# Fitting an antibody to a basic face of ribosomal protein eL33

A surface that mixes positive charge with exposed hydrocarbon poses a chemical problem: a binder must repay the cost of stripping water from charged groups while also fitting the nonpolar side chains between them. The target here, archaeal large ribosomal subunit protein eL33, presented such a site, formed by strands and arginine-rich loops.

Target sequence: MEGTIMNYRRGLGTQRTNQYIVQVEGVKEKSKADSLSGRKVVWKTTSGKEIVGKISKAHGNSGAVLARFNQGLPGQAVGTKVAISD

Starting antibody Fv: VH: QVQLVQSGAEVKKPGASVKVSCKASGYSDDDYIMNWVRQATGQGLEWMGGMDVDEGDTGYAQKFQGRVTMTTNTAISTAYMELSSLRSEDTAVYYCVREEEFVSGGRLYYLMEPWGQGTLVTVSS VL: QSVLTQPPSASGTPGQRVTISCSGSSSLIANGYVSWYQQLPGTAPKLLIYSDNERHSGVPDRFSGSKSGTSASLAIGGLQSEDEADYYCAAIGSGPNGITVFGGGTRLTVL

The prefixes H: and L: mark the antibody's heavy and light chains, each numbered sequentially, and unprefixed residues belong to the target. All structures were modelled, and every verdict on binding was a prediction drawn from them, not a measurement. Each candidate was built on, and compared with, the best design so far, called the reference.

## 1. H:D57→W and L:G98→A

The sequence containing H:D57→W and L:G98→A was predicted to bind more tightly and became the reference. In CDR-H2, the aspartate had formed a salt bridge with R16, whereas the tryptophan lay against R9, Q15 and T17. In CDR-L3, the alanine gave up the glycine's backbone hydrogen bond to L12. H:D52 also lost its bridge to R16, while H:T58 gained a backbone hydrogen bond to T14. Broad aromatic contact may have outweighed the lost charge pairs, although neither mutation was tested alone.

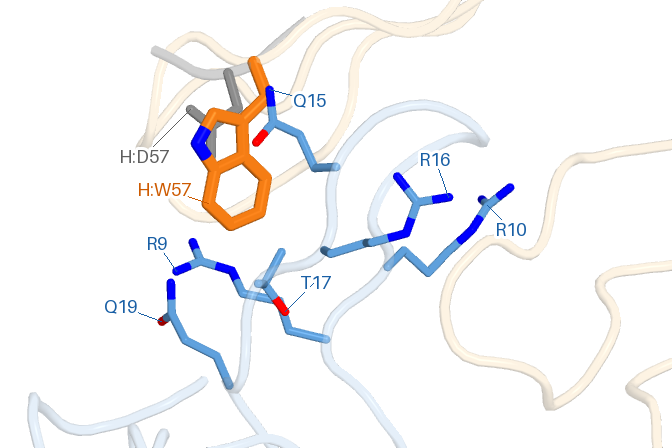
H:D57→W is shown with R9, R10, Q15, R16, T17 and Q19, with the old side chain gray, the new one orange and target residues blue. In every panel, a dashed line is a polar contact in that particular model; the description keeps to bonds found in a majority of the models.

## 2. H:D52→S and H:E99→I

According to the model, H:D52→S with H:E99→I likely diminished binding greatly, and the reference stood. H:D52 in CDR-H2 had paired with R9, and H:E99 in CDR-H3 with R10. The candidate could not be placed reliably on the target, plausibly because neither serine nor isoleucine could offset an arginine's charge.

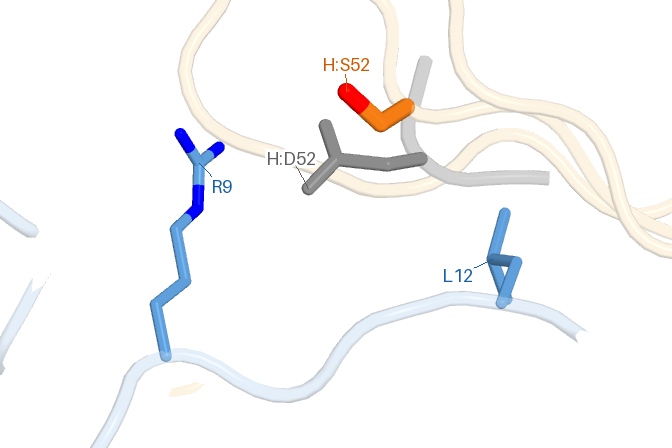
H:D52→S is shown with R9 and L12.

## 3. H:T58→V and H:G59→A

The variant with H:T58→V and H:G59→A probably bound less strongly, by prediction, and was set aside. Within CDR-H2, the threonine's backbone had hydrogen-bonded to T14, and the glycine had grazed L12 and T14. No dependable complex emerged. Valine retains the same backbone groups, so altered loop shape or crowding at the glycine seemed possible causes.

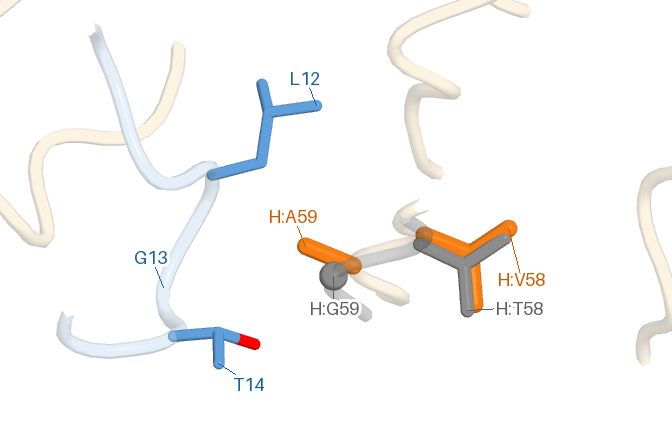
H:T58→V and H:G59→A are shown with L12, G13 and T14.

## 4. L:N97→R and L:T100→S

The CDR-L3 pair L:N97→R and L:T100→S brought no clear gain or loss in predicted binding, leaving the reference unchanged. The arginine kept the backbone hydrogen bond to G13 and added packing and a hydrogen bond with Q15. The serine, however, lost the threonine's hydrogen bond to R10, and the bond from H:T58 to T14 disappeared. These changes may have cancelled.

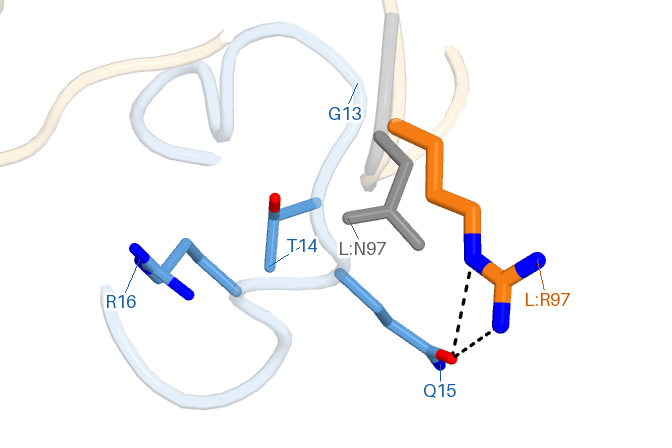
L:N97→R is shown with G13, T14, Q15 and R16.

## 5. H:G50→L and H:L108→F

The sequence containing H:G50→L and H:L108→F was predicted to bind more loosely and was discarded. The CDR-H2 glycine had only brushed L12, while the CDR-H3 leucine had rested on M6, N7 and I21. Both replacements added bulk, which the interface may have been unable to accommodate, but the modelled arrangement was too uncertain to locate a clash.

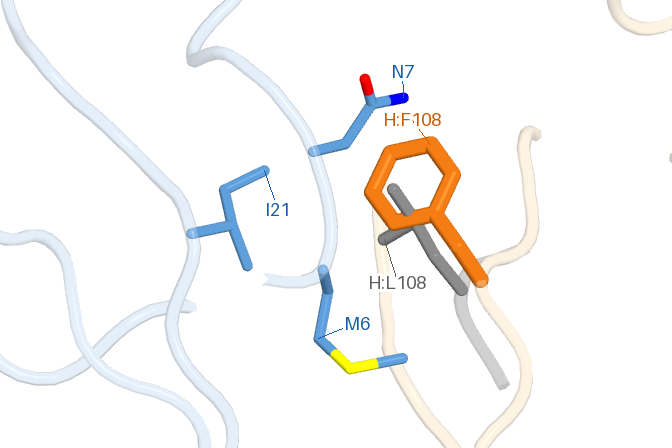
H:L108→F is shown with M6, N7 and I21.

## 6. H:D54→E and H:G105→H

In the model, H:D54→E with H:G105→H likely had little effect on binding, so the reference remained. The longer CDR-H2 acid preserved the salt bridges to R9 and K57 and also packed against K57. In CDR-H3, histidine, like glycine, scarcely reached Q23. The flexible basic side chains apparently accommodated either length of acid.

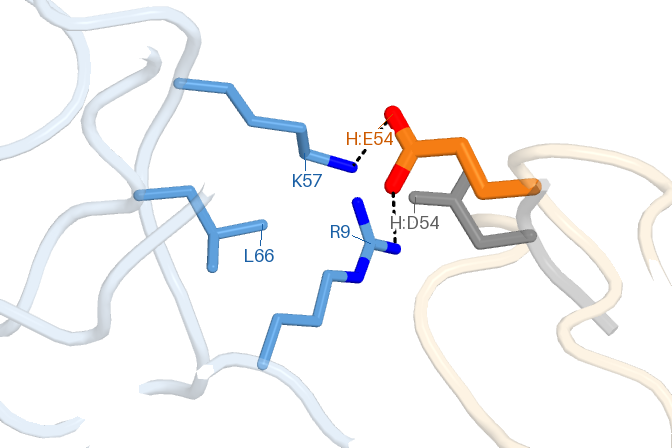
H:D54→E is shown with R9, K57 and L66.

## 7. H:E101→F and L:I99→Q

The variant with H:E101→F and L:I99→Q probably bound far more strongly, as computed, and became the reference. The CDR-H3 glutamate had hydrogen-bonded to and packed against H59. Phenylalanine covered I21 and L66 as well, while bonding to H59 through its backbone. In CDR-L3, the isoleucine had made only glancing contact, whereas glutamine hydrogen-bonded to the L12 backbone and packed on L12 and G13.

L:A98 also gained a backbone hydrogen bond to R10, although the bonds from H:D31 to G60 and H:T58 to T14 were lost. Burying a hydrophobic patch and satisfying an exposed backbone could both have contributed.

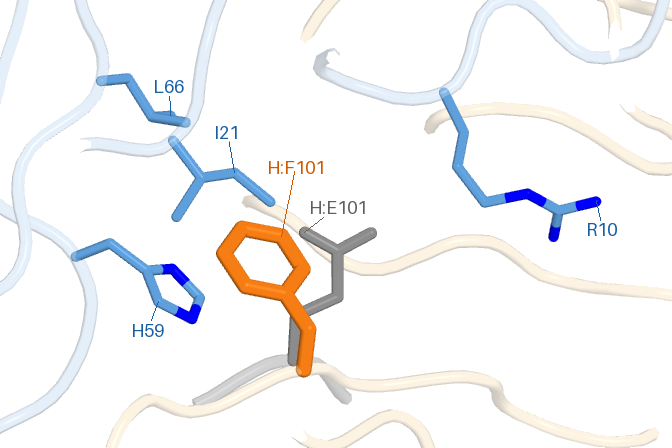
H:E101→F is shown with R10, I21, H59 and L66.

## 8. H:G59→A and L:A98→Y

The combination of H:G59→A and L:A98→Y was dropped, with much worse predicted binding. The CDR-H2 glycine had lightly touched L12, and the CDR-L3 alanine had bonded to R10 through its backbone. No trustworthy complex was obtained. Tyrosine might have disturbed that close approach, but H:G59→A had also featured in the weaker third candidate.

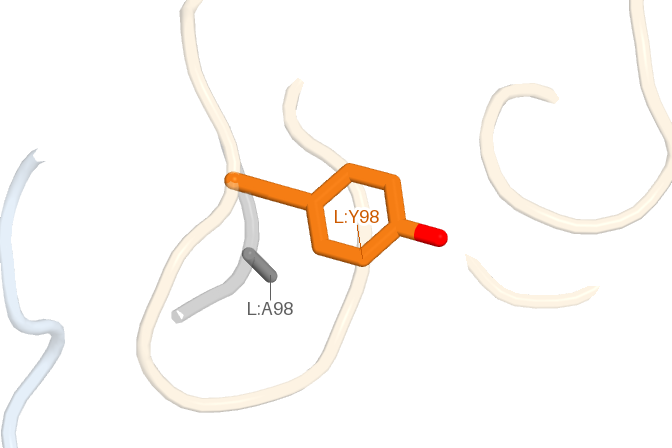
L:A98→Y is shown with no target residue near enough to be drawn.

## 9. L:I92→L and L:P96→A

The sequence containing L:I92→L and L:P96→A, both in CDR-L3, was predicted to bind more loosely and was not retained. Leucine packed on R10 as isoleucine had. Alanine kept the proline's contact with Y8 and gained a backbone hydrogen bond to G11, but lost T17. Heavy-chain contacts shifted in both directions, leaving no clear explanation, though proline's rigidity may have helped organize the loop.

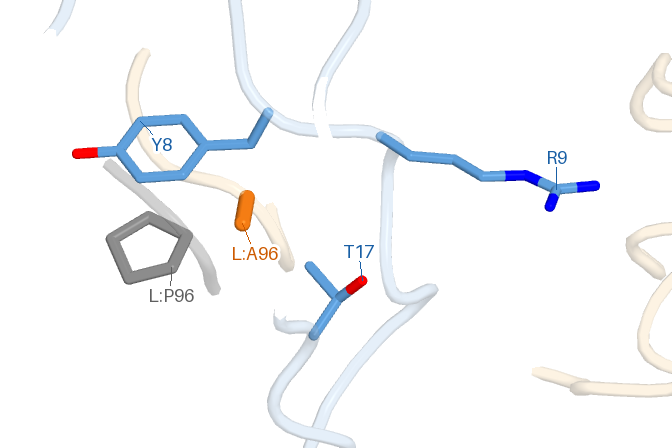
L:P96→A is shown with Y8, R9 and T17.

## 10. H:D29→N and H:E99→K

By the model's estimate, H:D29→N with H:E99→K likely diminished binding severely, and the reference stood. H:D29 in CDR-H1 had barely reached G60, whereas H:E99 in CDR-H3 had packed against R10 and paired with its charge. The binding geometry became uncertain. Repulsion between lysine and R10 was the likelier cause, consistent with the earlier setback when this acid was among those replaced.

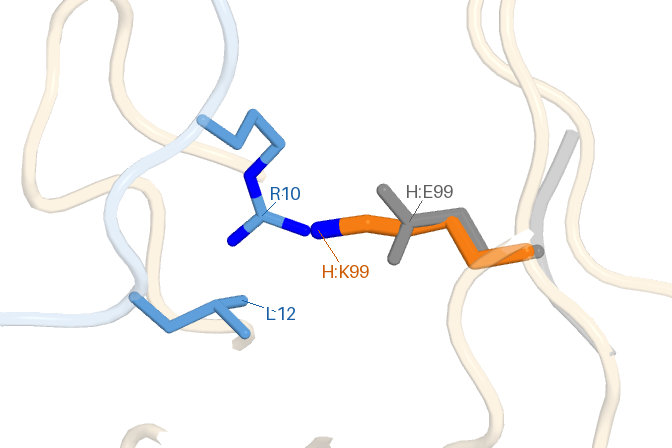
H:E99→K is shown with R10 and L12, with the variant laid onto the earlier design's pose.

## 11. H:D54→A and H:G59→I

The CDR-H2 variant with H:D54→A and H:G59→I probably bound far less strongly, by prediction, and was rejected. It yielded no reliable placement. Alanine removed the carboxylate that bridged R9 and K57, which glutamate had preserved, and isoleucine introduced a branched side chain close to L12. Either could have been responsible.

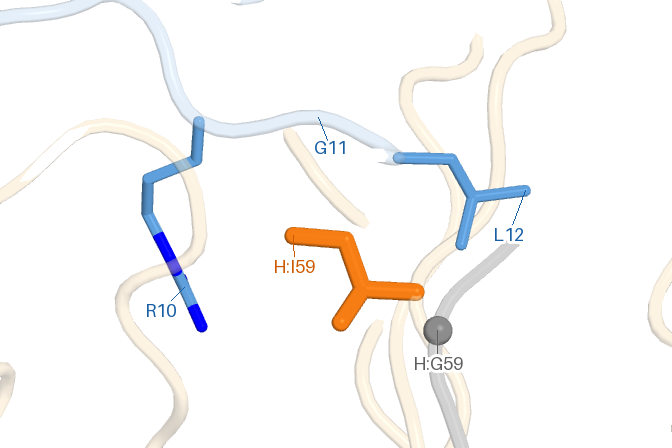
H:G59→I is shown with R10, G11 and L12.

## 12. H:V103→I and H:G106→N

The CDR-H3 pair H:V103→I and H:G106→N was kept as the new reference, with better predicted binding. Isoleucine maintained the valine's packing on Q23 and A64 but lost its M6 contact and backbone hydrogen bond to S62. Where glycine had skimmed M6, asparagine packed against and hydrogen-bonded to Q23. This pairing of amides offered a plausible, though not isolated, source of the gain.

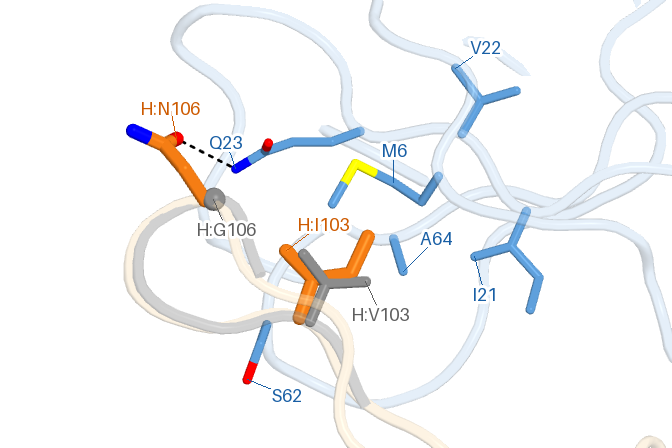
H:V103→I and H:G106→N are shown with M6, I21, V22, Q23, S62 and A64.

## 13. H:G50→M and L:N97→F

The sequence containing H:G50→M and L:N97→F was predicted to bind much more loosely and was abandoned. In CDR-H2, methionine reached R10 and G11, where glycine had just touched L12. In CDR-L3, phenylalanine still packed on G13 but lost the backbone hydrogen bond to it and the contacts with T14 and Q15. Salt bridges from H:D30 to K57 and H:D54 to R9 also vanished, suggesting that added bulk had shifted the fit.

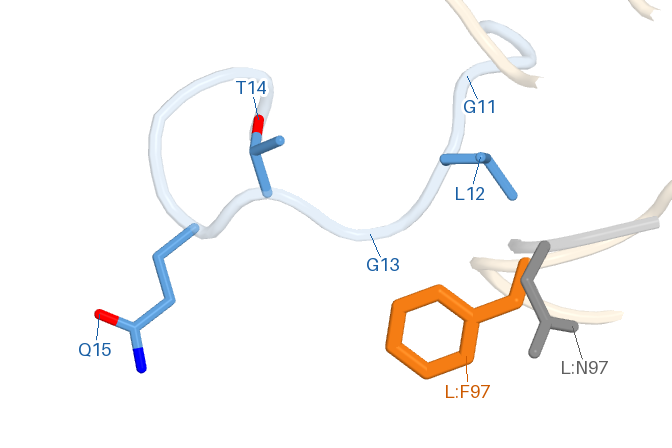
L:N97→F is shown with G11, L12, G13, T14 and Q15.

## 14. H:I103→E and H:Y110→F

From the modelling, H:I103→E with H:Y110→F, both in CDR-H3, likely diminished binding sharply, so the reference was unchanged. Glutamate touched M6 and hydrogen-bonded to Q23 but left A64. Phenylalanine, lacking tyrosine's hydroxyl, lost the hydrogen bond to N7 and the packing on R10. H:F101 also lost L66 while gaining R10. The missing hydroxyl and a charge beside nonpolar surface may both have been costly.

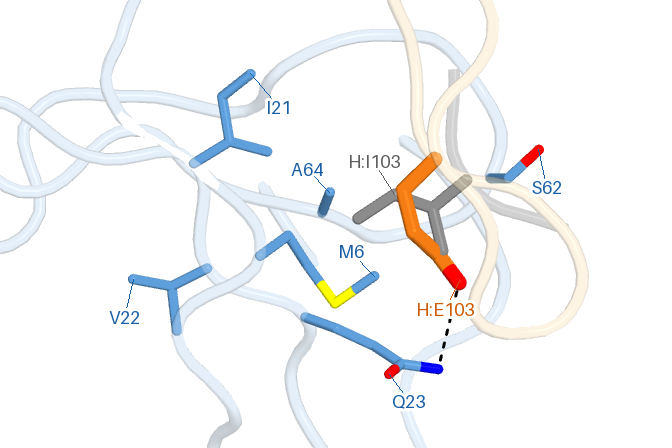
H:I103→E is shown with M6, I21, V22, Q23, S62 and A64.

## 15. H:L108→T and L:I92→Y

The variant with H:L108→T and L:I92→Y probably bound far less strongly, as modelled, and was not adopted. The CDR-H3 leucine had covered M6, N7 and I21, and the CDR-L3 isoleucine had lain against R10. No credible complex resulted. Threonine may have been too short and polar for its patch, or tyrosine too large beside R10.

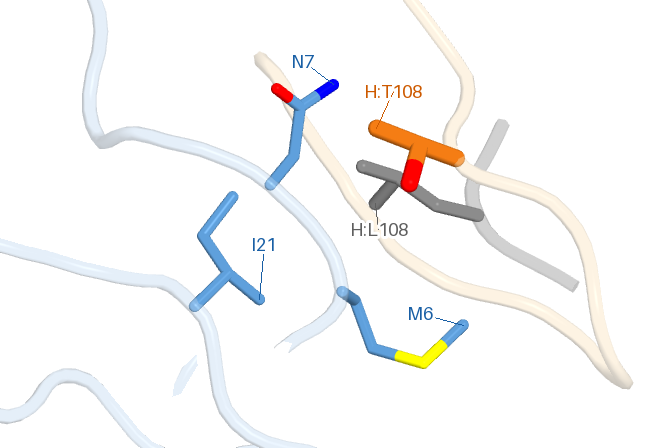
H:L108→T is shown with M6, N7 and I21.

## What the target asked of a binder

The twelfth candidate was the best overall, carrying H:D57→W, H:E101→F, H:V103→I, H:G106→N, L:G98→A and L:I99→Q. It was predicted to bind far better than the starting design, with moderate confidence in its modelled interface.

Final sequence: VH: QVQLVQSGAEVKKPGASVKVSCKASGYSDDDYIMNWVRQATGQGLEWMGGMDVDEGWTGYAQKFQGRVTMTTNTAISTAYMELSSLRSEDTAVYYCVREEFFISGNRLYYLMEPWGQGTLVTVSS VL: QSVLTQPPSASGTPGQRVTISCSGSSSLIANGYVSWYQQLPGTAPKLLIYSDNERHSGVPDRFSGSKSGTSASLAIGGLQSEDEADYYCAAIGSGPNAQTVFGGGTRLTVL

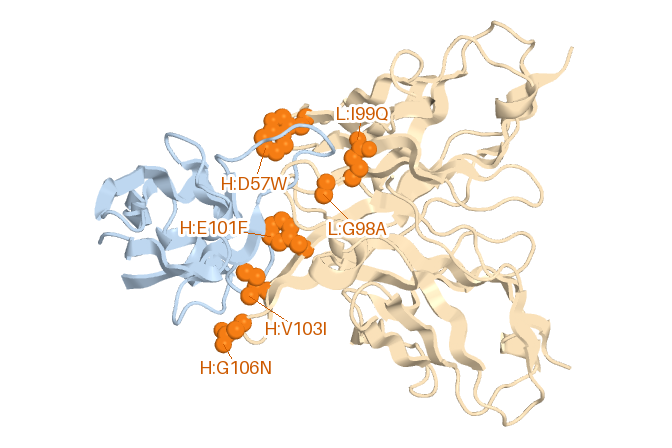
The whole final complex is shown with the target pale blue, the binder pale orange and side chains differing from the start as orange spheres.

The predictions favored acids facing R9, R10, K57 and R68, supplied by H:D52, H:D54, H:E55 and H:E99. Elsewhere they favored nonpolar cover: aromatic H:F101 over I21, H59 and L66, H:W57 along R9 and R16, and aliphatic H:I103 and H:L108 against A64, M6 and I21. Hydrogen bonds completed the fit, from H:N106 to Q23, H:Y110 to N7, and CDR-L3 to the loop spanning R10 to G13.

Because mutations came in pairs, individual preferences remained inferences. The predictions nevertheless argued against removing the charge at H:D52, H:D54 or H:E99, enlarging H:G50, H:G59 or L:A98, replacing H:L108 or L:P96, and placing an acid at H:103. They favored charge pairs at the basic cluster, hydrophobic side chains over the strands, and small residues where the antibody passed close to L12.